The target was 2-amino-3-carboxymuconate-6-semialdehyde decarboxylase, an enzyme of tryptophan breakdown. Its site combined a largely nonpolar helical surface with a β-strand available for backbone pairing, with two arginines near one end.

Target sequence: MHNWDGRLTKYWMPWLVGMPSETAQAICSVLMGNILLMFPRLRFCFAHGGGAYPIISGRVAHGYKVRPDLCATDCSTSPRELQRQIWTDSLVHDPVALHLLVNTIGKDKIVLGTDYPFPLGELEVGKVVEDYDSFSETDKNQLLWKSAIDMFGLSEESLCSRTF

The starting design was a 64-residue minibinder that laid its first helix against this surface and its first strand alongside the target's strand.

Starting sequence: MSDDDDDDDDNMSLYEKIERIAEMADKIAEENGLEQIIVIVEAGGSISIEIIANLKLGVVIVNI

Predicted complex (target, then binder):
């Protein structure tokens, strides 16, 4: 965990703030670094619902638009247009955050993530998806299992067993 | 005043790490005839790479 040179020493903030921030930085690097276009056979899946990226995605798109001399140096396609081409898990712990994630990334790109038995994981698997009142049963099935099948074909075991 | 003597590997930017990982994953897919390779990105840890030969699917898990 590599954020803010030790300024995250209290309240478990390396995990609560540092990790989501690093995930957002990784997403921005993939989107604005032209990585998706340079390596089209790669599928990128980001843990923890993409961390902080969904909430800052509008700020990122705006920065790309108003400072292309800084943000568009490597990729001529806006991160707003590319963000639907990445995958995330569902581990956001809040139905309002899940709604934002769905509208940022797309239901077909969100795979069920549990992180069980780690303390920040979802103790009742899929609870945030089940608790979101605006989801139809089709939406719930998409997030609970269909997106993962689509991402891996048939290999969900590998994703679940490789969280480190 | 800028100082750009960043030729140490320990000073690799996040973008440079991701680009190297992406290049490595793409080469693995090429060498093994994979149509897709999945890069799972997590924070704070190690890099592991796995190829599932029976499904012709590669999975790379990286912790940044």

All structures and outcomes below came from a structure prediction model rather than from measurement, and real binding may differ. Each step applied one or more replacements to the running best, and these were carried forward only where stated.

## Step 1: Positions 14, 22 and 41

The binder first received p.Leu14Arg, p.Ala22Met and p.Val41Leu. In its helix, Leu14 had rested on target Gln25 and Ala26, and Ala22 on target Phe39. In its strand, Val41 had paired with the backbone of target Cys45 and Ala47 and touched Phe46.

The calculation strongly disfavored the combination. No reliable placement emerged, so neither a cause nor a responsible replacement could be identified.

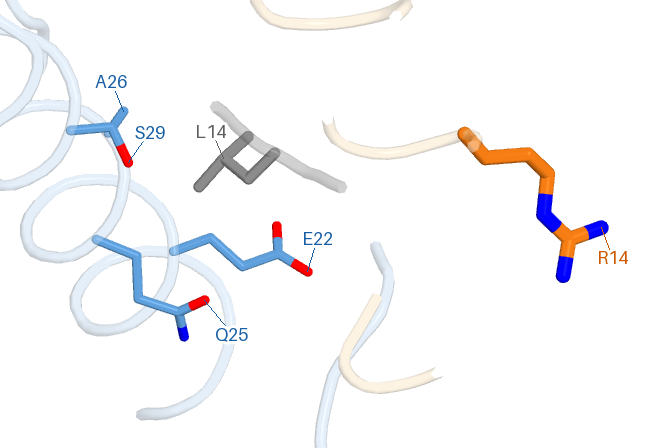
Replacement p.Leu14Arg, overlaid on the earlier pose, with the old side chain gray, the new one orange, and target Glu22, Gln25, Ala26 and Ser29 blue. Only one of the repeated predictions is pictured each time, with dashes for its possible hydrogen bonds; the discussion ignores those that don't recur across predictions.

## Step 2: Position 14

Replacement p.Leu14Met changed only the leucine lying against target Gln25 and Ala26.

The modelled interface improved, and this became the running best. Met14 kept both contacts and reached target Glu22, while binder Ile18 gained target Ser29 and Ile35, although binder Tyr15 lost a hydrogen bond. A flexible, unbranched, nonpolar side chain may have let the helix settle more comfortably.

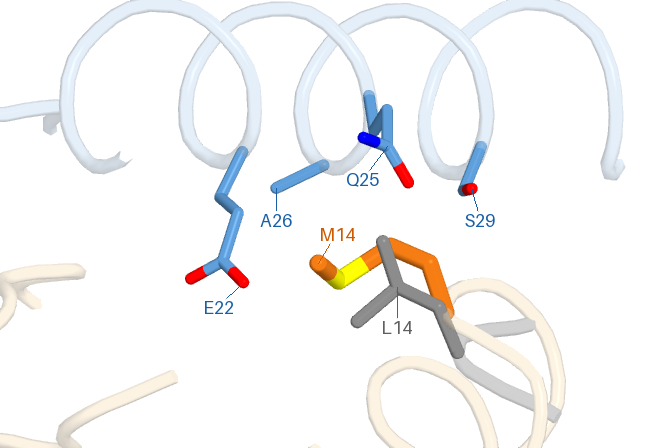
Replacement p.Leu14Met beside target Glu22, Gln25, Ala26 and Ser29.

## Step 3: Position 29

Farther along the binder helix, p.Ala29Ile enlarged a residue that touched target Arg41.

The calculation was essentially indifferent. Ile29 met the same arginine, and its extra bulk found no new partner.

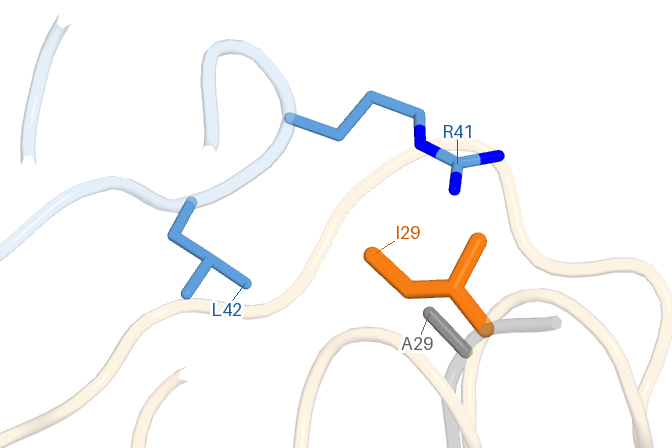
Replacement p.Ala29Ile near target Arg41 and Leu42.

## Step 4: Position 55

In a binder loop, p.Leu55Tyr replaced a leucine that lay against target Leu154.

The modelled interface was about as good as before. Tyr55 held no consistent contact, suggesting that the leucine's packing had contributed little.

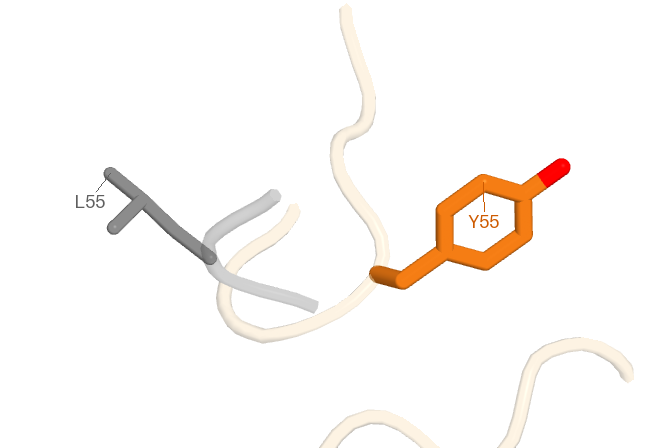
Replacement p.Leu55Tyr, with the old binder overlaid on the new pose and no target residue near enough to draw.

## Step 5: Positions 15 and 52

Next, p.Tyr15Arg was paired with p.Ile52Pro. Helix residue Tyr15 had touched target Ser29, Gly33 and Ile35, whereas loop residue Ile52 had no regular partner.

The pair was favored by the calculation and carried forward. In a shifted pose, Arg15 retained the packing and hydrogen-bonded to target Ser29 and the Gly33 backbone. Pro52 met target Phe152, binder Ser48 reached target Asp115, and binder Ile49 reached target Asp89 and Val111. Arginine's long stem and polar tip plausibly suited this patch, and proline may have stiffened the loop, but their contributions could not be separated.

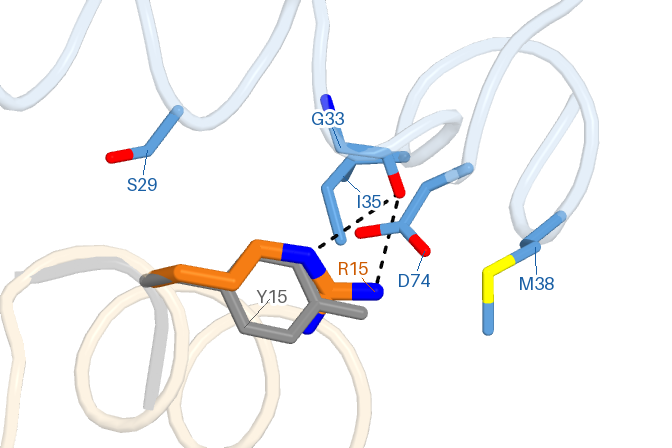
Replacement p.Tyr15Arg among target Ser29, Gly33, Ile35, Met38 and Asp74.

## Step 6: Positions 22, 37 and 56

This step combined p.Ala22Ile, p.Ile37Gln and p.Lys56Tyr. Ala22 had faced target Phe39, and strand residue Ile37 had paired with the backbone of target Arg41 and Arg43 while touching Leu42. Loop residue Lys56 had no lasting contact.

Together they were expected to hurt greatly, and the binder could not be placed with confidence. As in step 1, Ala22 had been enlarged, making crowding there one possible cause.

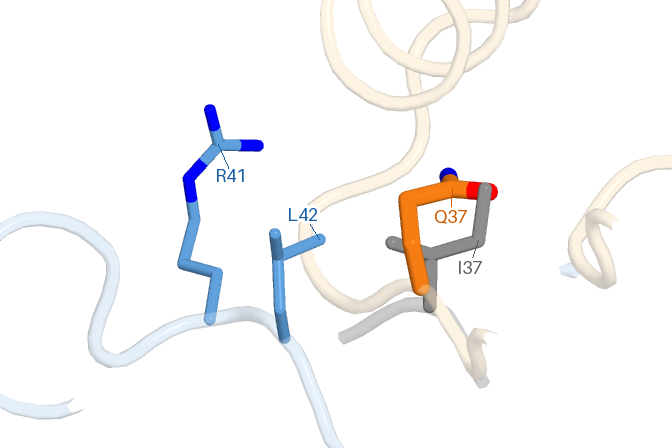
Replacement p.Ile37Gln with target Arg41 and Leu42.

## Step 7: Positions 30 and 49

Replacements p.Glu30His and p.Ile49Gly altered a helix residue that grazed target Arg41 and a second-strand residue that touched target Asp89 and Val111.

The modelled interface deteriorated sharply. His30 still only brushed the arginine, but Gly49 had no stable contact, and binder Ser48, Pro52 and Leu55 also lost packing. Glycine is a poor strand former and may have loosened this region, although it was not tested alone.

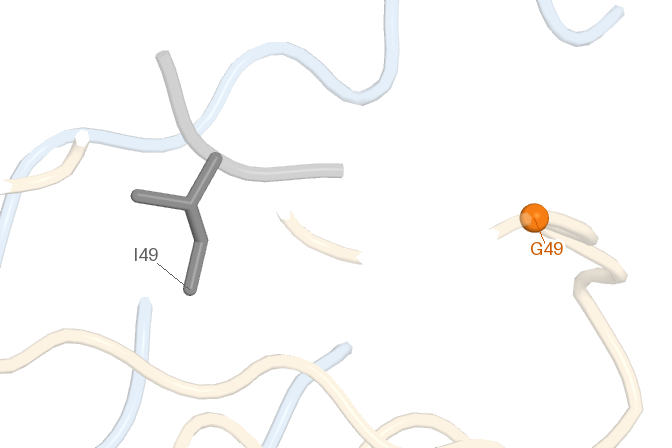
Replacement p.Ile49Gly, with the old binder overlaid on the new pose and no target residue within drawing range.

## Step 8: Positions 22 and 37

Here p.Ala22Val, opposite target Phe39, accompanied p.Ile37Met, in the paired strand beside target Leu42.

The variant was heavily disfavored. Met37 preserved the existing contacts, and Val22 touched target Ile35, Phe39, Leu42 and Phe44. However, the pose moved, and binder Arg15, Ile18 and Glu23 each lost a packing partner. The valine may have gained its own contacts at the expense of the rest of the helix.

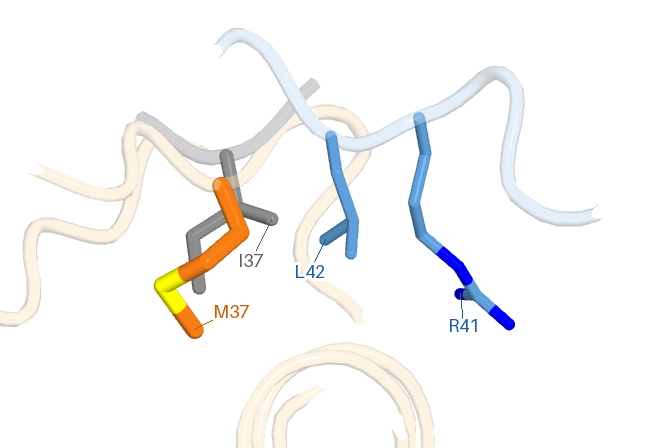
Replacement p.Ile37Met beside target Arg41 and Leu42.

## Step 9: Positions 46 and 51

Two loop replacements followed, p.Ser46Ile and p.Ile51Pro. Ser46 had hydrogen-bonded to target Asp115, and Ile51 had only skimmed target Phe152.

The calculation showed no clear preference. Ile46 lay against target Met19 and Phe118, and Pro51 against Phe152. This nonpolar packing perhaps just offset the lost hydrogen bond and the contacts surrendered by binder Ser48 and Ile49.

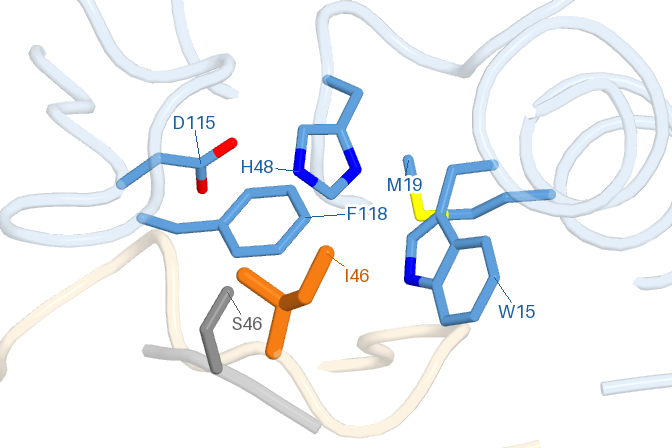
Replacement p.Ser46Ile among target Trp15, Met19, His48, Asp115 and Phe118.

## Step 10: Position 36

Just before the binder's first strand, p.Gln36Asp replaced a hydrogen-bonding partner of target Arg43.

It was expected neither to help nor to hurt. Asp36 formed a salt bridge with that arginine, but the cost of stripping water from the charges may have cancelled any advantage.

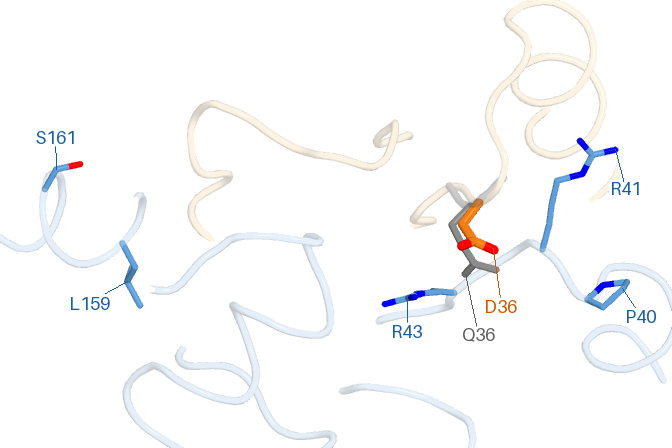
Replacement p.Gln36Asp near target Pro40, Arg41 and Arg43.

## Step 11: Positions 14, 25 and 36

Replacements p.Met14Gln, p.Ala25Leu and p.Gln36Arg came together. Met14 had touched target Gln25 and Ala26, helix residue Ala25 had touched target Leu42, and Gln36 had bonded to target Arg43.

The modelled interface deteriorated greatly. Gln14 added hydrogen bonds to target Ala26 and Ser29, and Leu25 stayed on Leu42, but the pose shifted and binder Arg15 and Ile18 lost packing. Arg36 brought a positive charge close to target Arg43. Repulsion, crowding or added polarity beneath the helix could each have contributed.

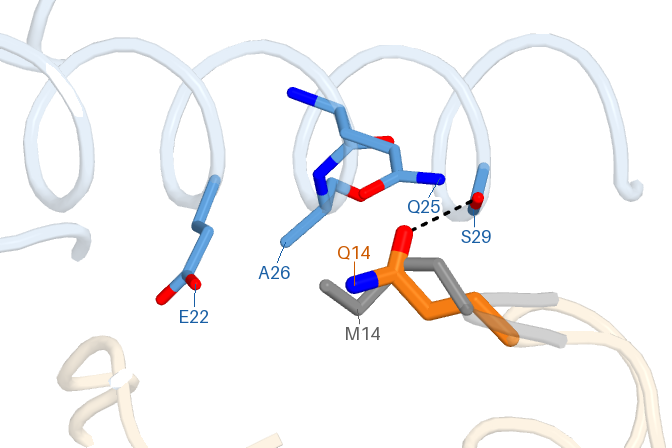
Replacement p.Met14Gln beside target Glu22, Gln25, Ala26 and Ser29.

## Step 12: Position 37

Replacement p.Ile37Gln was now made alone, at the strand position resting on target Leu42.

The calculation registered little change. Gln37 kept that contact and the backbone bonds to target Arg41 and Arg43, which need no particular side chain. The result of step 6 therefore probably involved its other replacements.

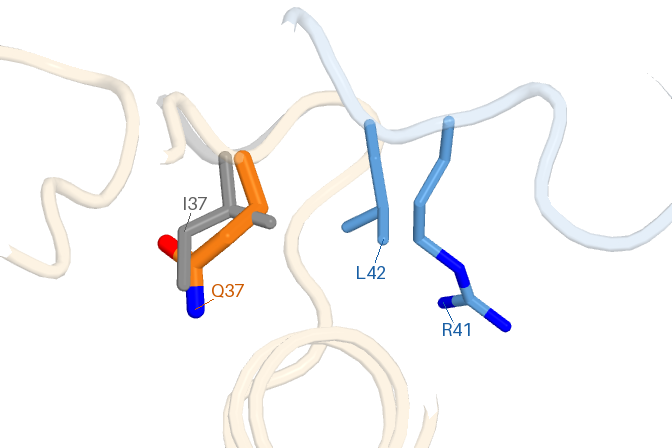
Replacement p.Ile37Gln next to target Arg41 and Leu42.

## Step 13: Positions 37 and 59

Replacement p.Ile37Thr changed the same neighbor of target Leu42, while p.Val59Ser changed a third-strand residue touching target Phe152.

The pair was disfavored. Thr37 maintained pairing and packing, whereas Ser59 lost hold of the target, and binder Ile18, Ser48 and Ile49 shed contacts. Removing a nonpolar partner of the phenylalanine was a plausible, though unisolated, cause.

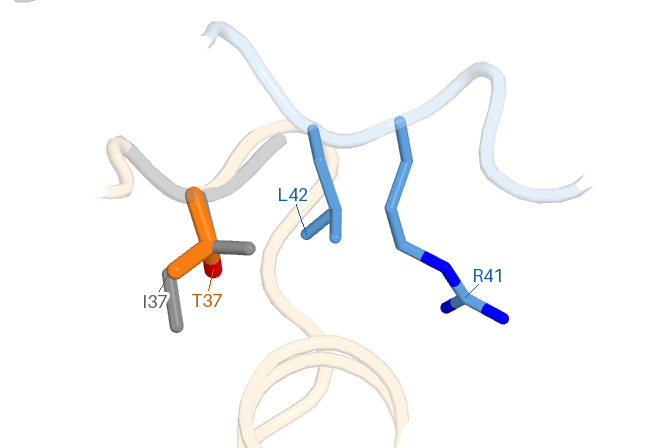
Replacement p.Ile37Thr with target Arg41 and Leu42.

## Step 14: Positions 30, 37 and 44

This step joined p.Glu30Asp, p.Ile37Leu and p.Gly44Gln. Glu30 had scarcely reached target Arg41, Ile37 had lain in the paired strand against target Leu42, and loop residue Gly44 had lacked a steady partner.

The set was expected to help and became the running best. Asp30 formed a salt bridge with target Arg41, Leu37 preserved the strand contacts, and Gln44 met target Trp15. As the pose shifted, binder Gln36 bonded to the backbone of target Met151, while binder Ser48 and Ile49 lost contacts. New anchors near both ends of the strand may have explained the gain, but no single replacement could be credited.

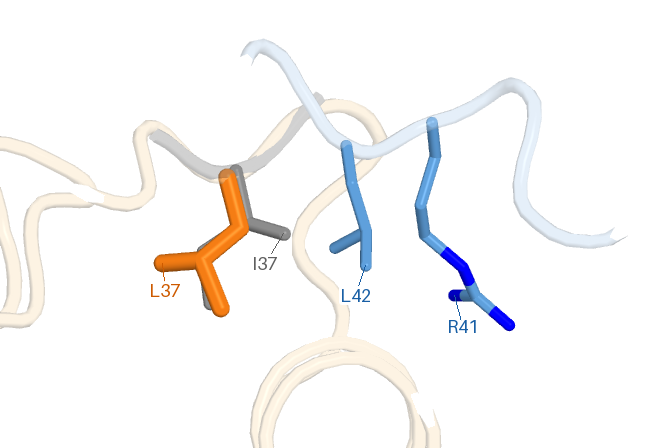
Replacement p.Ile37Leu beside target Arg41 and Leu42.

## Step 15: Position 36

Replacement p.Gln36Asp was repeated, now with the glutamine bonded to both target Arg43 and the Met151 backbone.

Again the outcome was about even. The pose moved, and Asp36 only grazed target Arg41 and Arg43. The contacts did not explain why losing those bonds cost so little.

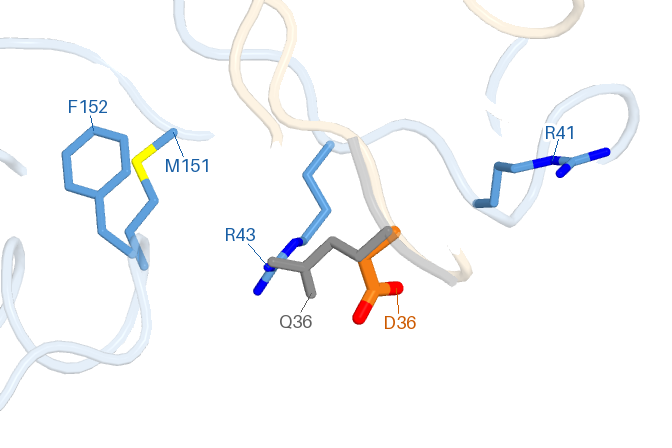
Replacement p.Gln36Asp among target Arg41, Arg43, Met151 and Phe152.

## Step 16: Position 43

At the end of the binder's first strand, p.Ala43Gln replaced a residue that touched target Glu22 and made a backbone hydrogen bond to target His2.

The calculation disfavored it. Gln43 bonded to target Glu22, Thr23 and the Met19 backbone, but the pose shifted, and the His2 bond disappeared along with that between binder Gln36 and target Met151. Accommodating the longer side chain may have cost more than its new bonds returned.

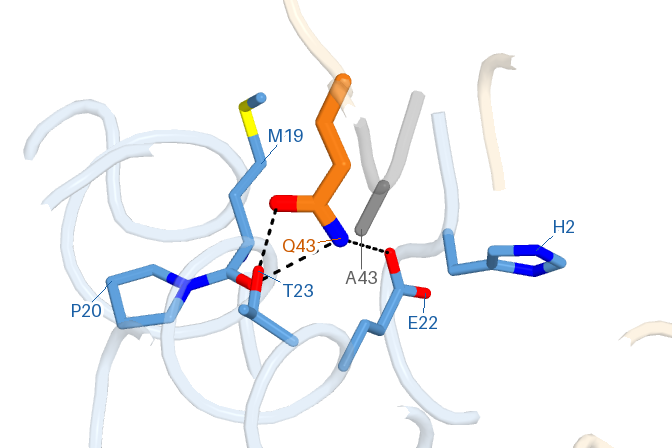
Replacement p.Ala43Gln among target His2, Met19, Pro20, Glu22 and Thr23.

## The resulting design and the target's preferences

The best design overall came from step 14 and was strongly favored over the start, with a confidently predicted interface. It carried p.Leu14Met, p.Tyr15Arg, p.Glu30Asp, p.Ile37Leu, p.Gly44Gln and p.Ile52Pro.

Final sequence: MSDDDDDDDDNMSMREKIERIAEMADKIADENGLEQLIVIVEAQGSISIEIPANLKLGVVIVNI

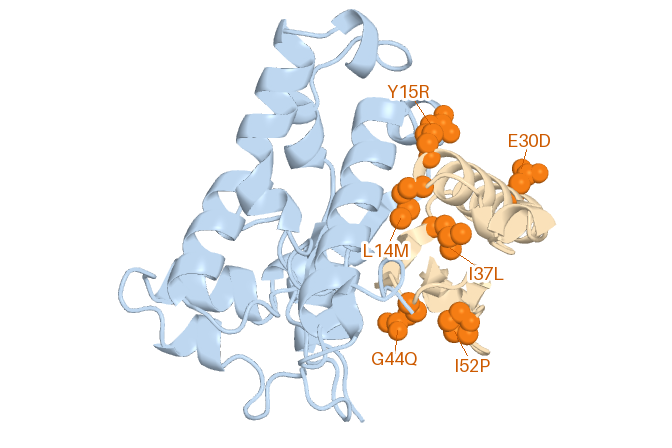
The whole final complex, with the target pale blue, the binder pale orange and side chains differing from the start as orange spheres.

The predictions favored a binder whose residues 37, 39 and 41 paired with the target backbone from Arg41 to Ala47, with isoleucine, leucine or glutamine acceptable at 37. Nonpolar binder Ile38 and Val59 covered target Phe152. Along the binder helix, the favored pattern was flexible, nonpolar Met14, hydrogen-bonding Arg15 and hydrophobic Ile18, followed by small residues at 22 and 25 against target Phe39 and Leu42, and aspartates at 26 and 30 facing target Arg41. Binder Gln44 and Pro52 accompanied gains, but only Met14 was favored in isolation.

The predictions argued against glutamine at binder position 43. Less certainly, because these came in combinations, they also argued against bulk at 22 or 25, arginine or glutamine at 14, positive charge at 36, glycine at 49 and serine at 59. Extra contacts at one residue tended to go unrewarded when they came at the expense of contacts elsewhere.